Researcher: The target is a DUF4279 domain-containing protein from Pseudomonadota: MATLNRALATLRVFGDDLQPDEISRLLGVKPSRSHCKGDVLSDRTGRIAKVGMWRLEATPMEPSDFNGQVASLLGSLTQDLITWANLADRYDVSLFCGWFMDEGNEGEDISPSTLLALGSRHIGLALDIYGPDGSSKNAAVPGEEEP

The starting design is a 75-residue minibinder: MKKEIKITFKFIAKAGKVVYISFSALLKLAASKGFTEEQIKKLKVSIKITEIKPDPKDPKGKLLVIEVTLILILN

In silico complex, binder last:
């Protein structure tokens, strides 16, 4: 079964000019991880951040519950929809989720409240889908798939 | 017994590529299909991977058939 319960939903904000402390102030919480564009990500390999990032992982839930994770995550953040609109206009704002599939014909239901909460905040869903052998980690071209 | 109105969209993505789905676009699509604001408050979305198949252009790669279904549940 492909389920979202094997990886935590993670709010991500990306931008070249992103300042993590400003994002934290606007959203009202500290991130799980953040960096500015140009930061050294690994001293061992010399990897440099190509874009600024701010990310916040949802609180784990037992049993795993995507809609519950979203509700808890957004409930801890600003409720000011104008702030969210300004963020989405300046930055790439998405909820990242991994699905692990054992078999085909598996998925997730997005409840009405979750759909409205994410949609009204202009938060997109970024899915990384893993097959049975774990080979899903390739470069993404996500904008090519339109509804 | 529940009644449902469903609208399903299919697309294909390469496994290992991040798939982006815009919830605001799904809400606008529902409005364009004639759902009222009150109906949209009850709108559920189902996202399913219905098929995993070999990528004919990449012997090690897989393609995913993804169905996104807008569901209005009538009480």

How does it sit?

Modeller: The structures and binding effects here are all computed, and none is measured. The binder pairs with two target strands through backbone hydrogen bonds. Its second strand joins target L125 and L127, and its third runs along target N105 to I110. Its first helix rests against the target helix carrying L115, L116, L118 and G119. Each step is compared with the incumbent, the best design so far.

Researcher: Take A15G+V18A+Y20E. In the binder, loop residue A15 grazes target S136, while V18 and Y20 lie against target A126.

Modeller: The combination is predicted to be severely damaging. E20 still meets A126, but G15 and A18 only brush the target, and the binder's first helix loses some contacts. Less nonpolar cover around A126 may contribute, though no single substitution can be blamed.

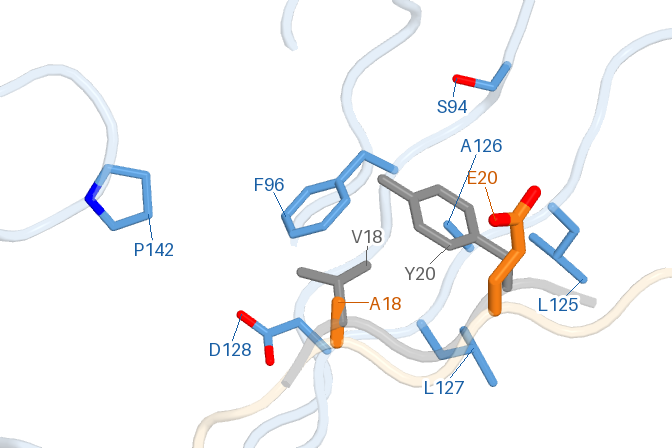
V18A+Y20E near target F96, A126, L127 and D128, with old side chains in gray, new ones in orange and target residues in blue. The close-ups each come from a single predicted structure, whose polar contacts are dashed; the discussion ignores those that don't recur across predictions.

Researcher: What about V19N? This second-strand valine makes a backbone hydrogen bond with target L127.

Modeller: It is predicted to be plainly damaging. The bond survives, and binder G16 and Y20 even gain hydrogen bonds to target I129 and R12, so the contacts don't explain the result.

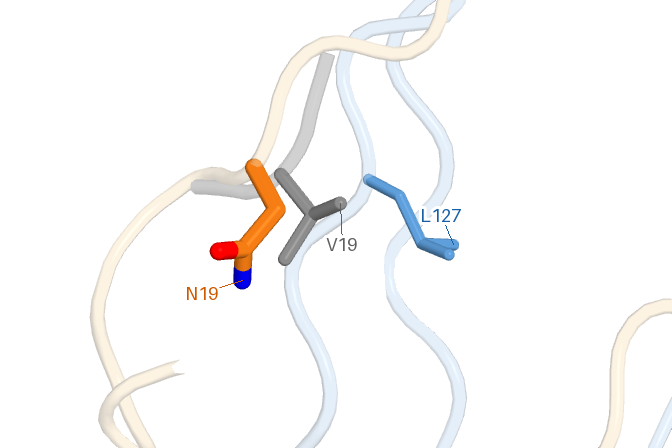
V19N beside target L127.

Researcher: F23P changes the first helix, where phenylalanine contacts target I110, L115, L118 and L125.

Modeller: That is predicted to be strongly advantageous, and it becomes the incumbent. P23 gives up I110, keeps the three leucines and adds target G124. Its compact ring may sit more comfortably there, and proline often suits the beginning of a helix.

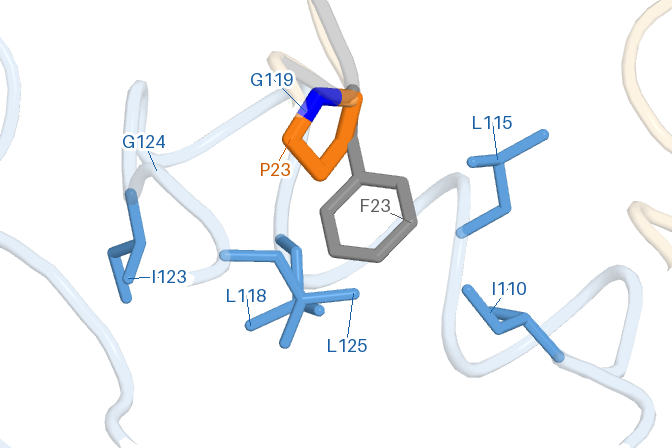
F23P among target I110, L115, L118, G124 and L125.

Researcher: And I49V, in the third strand? Isoleucine rests on target M101 and I129, with a backbone bond to N105.

Modeller: It is predicted to be tolerated, without a gain, so the incumbent stands. Valine keeps those contacts and adds a backbone bond to target E106. Isoleucine's extra carbon seems dispensable.

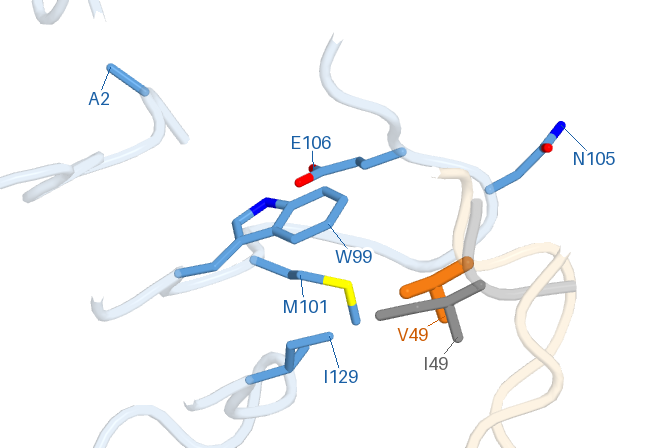
I49V with target M101, N105, E106 and I129.

Researcher: Consider L27K+K44R+V45I. Binder L27 covers target L115, L116 and G119. K44 forms a salt bridge with D109 and touches P112, while V45 bonds to the I110 backbone and contacts I110 and L115.

Modeller: Severe damage is predicted, with no reliable placement of the binder. Lysine facing the target's leucines is a plausible cause, but so is crowding from the larger residue at 45.

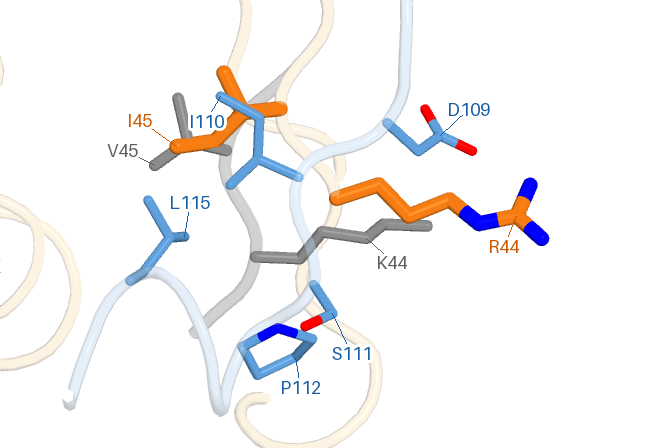
K44R+V45I near target D109, I110, P112 and L115.

Researcher: How does V19I+L26A+L43S fare? Binder V19 pairs with target L127, helix residue L26 skims L115, and loop residue L43 leans on L115.

Modeller: This step is predicted to be very damaging. I19 keeps the pairing and reaches target I129, but A26 has no lasting contact and S43 only brushes P112. Removing two leucines may uncover target L115 or loosen the binder's own core.

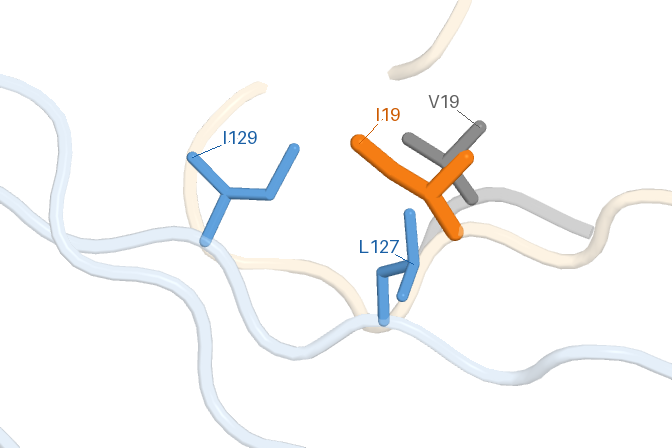
V19I beside target L127 and I129.

Researcher: What of L27M, replacing the leucine over target L115, L116 and G119?

Modeller: The swap is predicted to be neutral and is not kept. Methionine loses G119 but holds both leucines, so a flexible nonpolar side chain apparently serves as well.

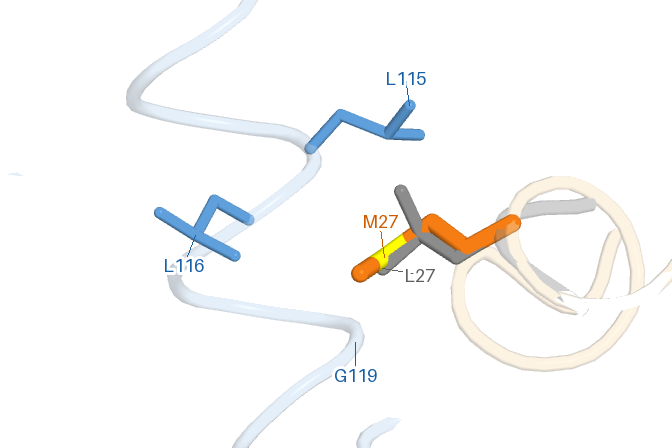
L27M facing target L115, L116 and G119.

Researcher: Now L26Q+L27E+K48P. Binder L26 just reaches target L115, L27 covers that same helix, and third-strand K48 lies along target N105 and E106.

Modeller: Together they are predicted to be highly damaging, and the binder's position becomes uncertain. Polar groups probably suit the leucine patch poorly, and proline, lacking a backbone amide hydrogen, could disrupt the strand. Their effects can't be separated.

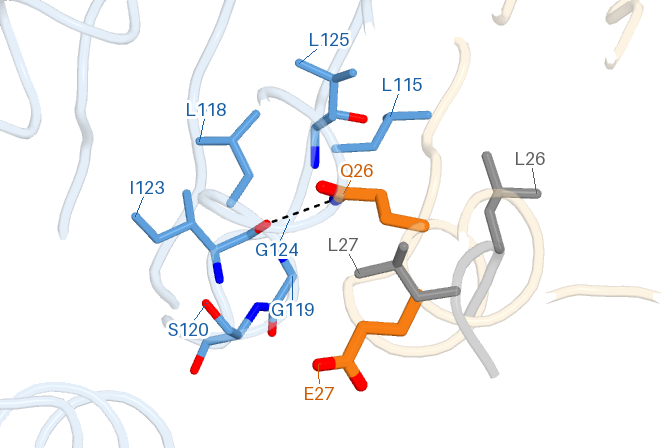
L26Q+L27E near target L115, L118, G119 and L125.

Researcher: P23H replaces the proline touching target L115, L118, G124 and L125.

Modeller: This substitution alone is predicted to be severely damaging. No dependable binding arrangement emerges. Histidine is larger and more polar than proline, likely a poor match for a snug site lined with leucines.

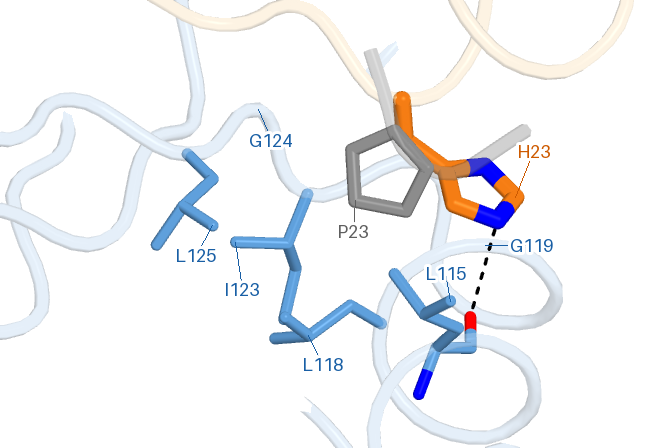
P23H among target L115, L118, G124 and L125.

Researcher: And V18D+P23L+I49F? Binder V18 sits on target A126, P23 among the leucines beside G124, and I49 on M101 and I129.

Modeller: The prediction is again for heavy damage, with the binder's placement unresolved. Aspartate near target D128 could be repelled, and either larger side chain could crowd its site, but the cause isn't isolated.

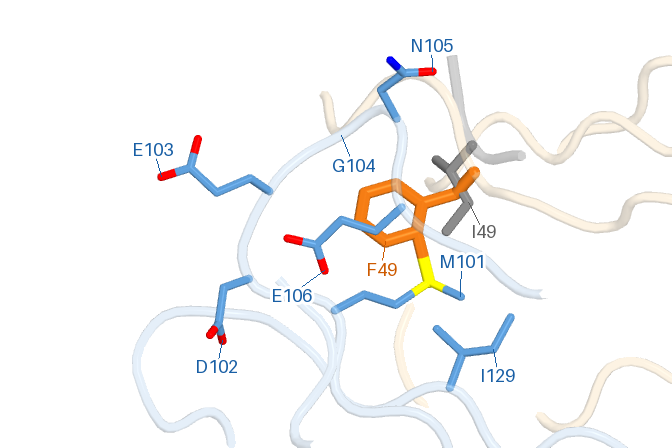
I49F near target M101, N105, E106 and I129.

Researcher: Take V19N+K48R+I49V. Binder V19 pairs with target L127, K48 touches N105 and E106, and I49 contacts M101 and I129 while bonding to N105.

Modeller: This set is predicted to be plainly advantageous, and all three join P23 in the new incumbent. N19 keeps its pairing, R48 lies on target E106 and G107, and V49 adds the E106 backbone bond. Arginine may suit this acidic stretch, but it never appears alone and can't take the credit. V19N by itself is damaging in the starting design and I49V by itself is neutral, so context may matter.

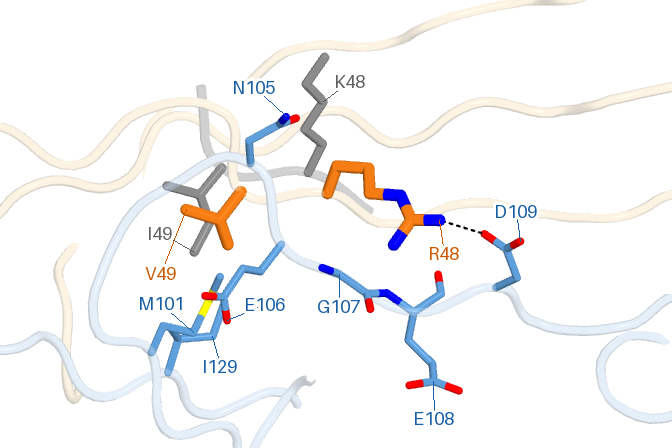
K48R+I49V along target M101, N105, E106, G107 and I129.

Researcher: What happens with S24L? The serine, in the first helix, touches target G119.

Modeller: It is predicted to be tolerated, leaving the incumbent in place. Leucine keeps G119 and extends to target H122. This is probably an edge position, where extra contact earns little.

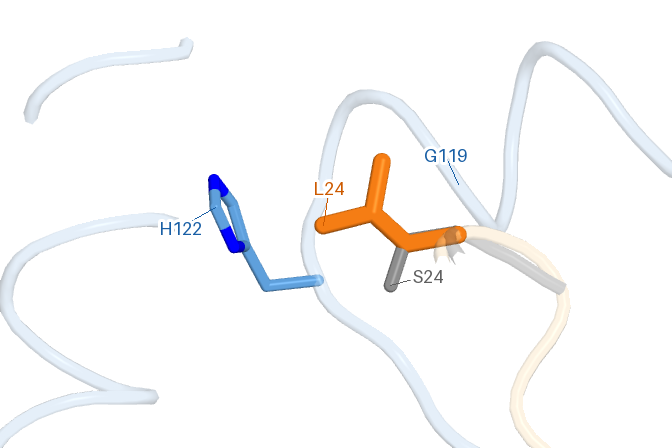
S24L beside target G119 and H122.

Researcher: V49A shortens the valine that meets target M101 and I129 and bonds to the backbones of N105 and E106.

Modeller: Clear damage is predicted. Alanine still touches both nonpolar partners, plus target W99, but its N105 bond disappears, and binder I52 leaves target E103 and G104. Despite new hydrogen bonds nearby, alanine may fill the site too little and support the strand less well than valine or isoleucine.

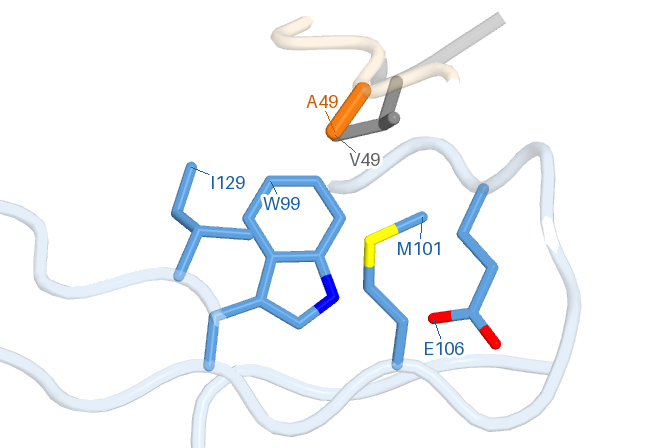
V49A with target W99, M101, E106 and I129.

Researcher: What about I21D? This second-strand isoleucine has a backbone bond to target L125.

Modeller: It is predicted to be very damaging. The bond persists, although binder I47 loses target I110. A charge beside the target's L125 and L127 is probably costly to shield from water, and aspartate is a poor strand former.

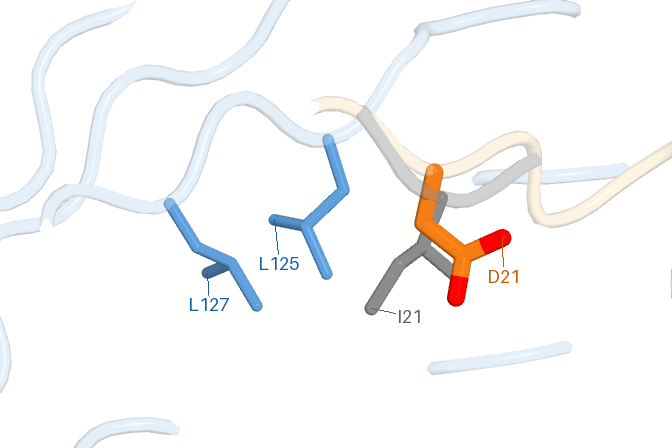
I21D beside target L125 and L127.

Researcher: Y20R changes its neighbor, the tyrosine on target A126.

Modeller: Here the substitution is predicted to be neutral, so tyrosine stays. Arginine forms a salt bridge with target D92 but also approaches the positive target R12. Repulsion and the lost A126 contact may cancel the attraction.

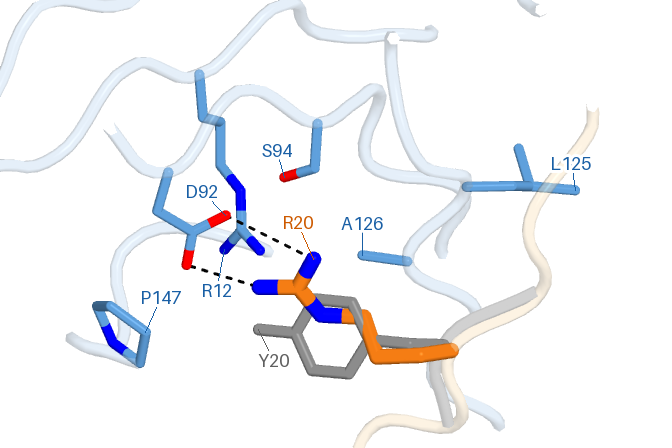
Y20R near target R12, D92 and A126.

Researcher: Consider K17R+L27K+L64R. Binder K17, in a loop, grazes target L127 and D128. L27 covers L115, L116 and G119, and fourth-strand L64 rests on I129.

Modeller: The trio is predicted to be severely damaging. R17 remains peripheral, K27 retains only L115, and R64 touches I129 and bonds to its backbone, while binder G16 loses its own bond there. Charges at two nonpolar contacts are the likely problem, though their shares are unknown.

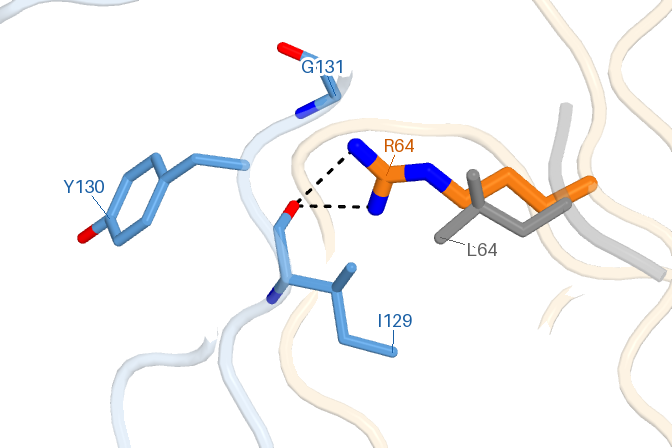
L64R near target I129, Y130 and G131.

Researcher: And L43Y+K44L+I47L? Binder L43 touches target L115, and K44 has the D109 salt bridge and contacts P112. I47 meets W99 and I110 and bonds to the E108 backbone.

Modeller: They are predicted to be highly damaging as a group. Y43 keeps L115, but L44 has no salt bridge and only skims the target. L47 holds W99 and the backbone bond while losing I110. Either loss could matter.

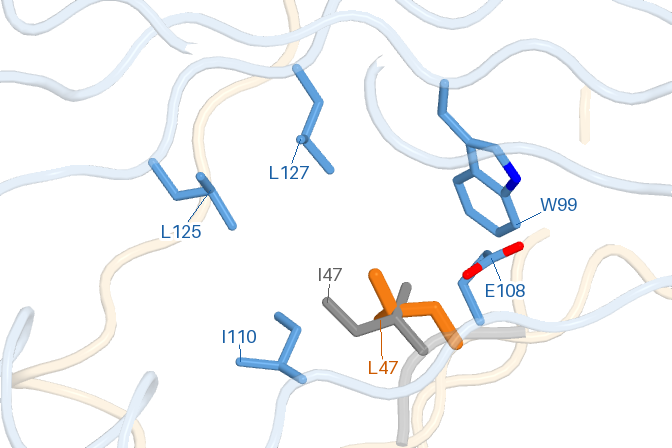
I47L with target W99, E108 and I110.

Researcher: A15M lengthens a loop alanine that brushes target I129 and G131.

Modeller: It is predicted to be tolerated and is not adopted. Methionine settles on target Y130 and G131, while binder I52 loses E103. As at position 24, more contact at the rim seems to add little.

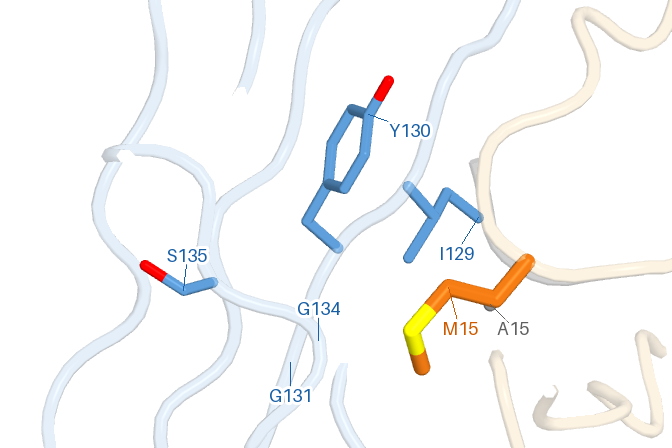
A15M near target I129, Y130 and G131.

Researcher: Which design is best overall?

Modeller: The incumbent carrying V19N+F23P+K48R+I49V. It is predicted to be far better than the start, with a confidently modelled interface.

Its sequence is: MKKEIKITFKFIAKAGKVNYISPSALLKLAASKGFTEEQIKKLKVSIRVTEIKPDPKDPKGKLLVIEVTLILILN

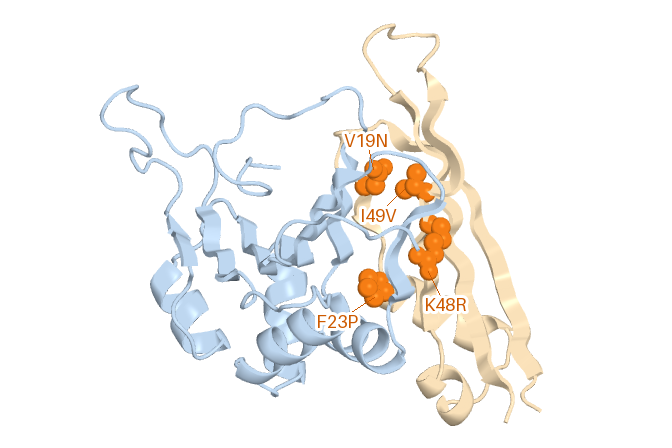
The whole final complex, with the target in pale blue, the binder in pale orange and side chains that differ from the start as orange spheres.

Researcher: So what does this target want from a binder?

Modeller: The predictions favor backbone pairing on both sides: binder G16, N19 and I21 with target I129, L127 and L125, and binder V45, I47 and V49 with target I110, E108, E106 and N105.

Among side chains, they favor proline at binder position 23, against target L118, G124 and L125, over phenylalanine or histidine. Position 27 takes leucine or methionine over target L115 and L116, and 49 takes valine or isoleucine against M101 and I129. Position 21 prefers isoleucine to aspartate.

Evidence from combined substitutions is weaker, but supports nonpolar binder residues at 18, 43, 45, 47 and 64, lysine at 44 opposite target D109, and arginine at 48 alongside N19 and V49. Binder positions 15, 20 and 24 accept the single substitutions tried, with no predicted gain.

The things to avoid are charge against the nonpolar patches, bulk at 23 and shrinking 49 to alanine, and an added contact should not be taken as a sign of tighter predicted binding.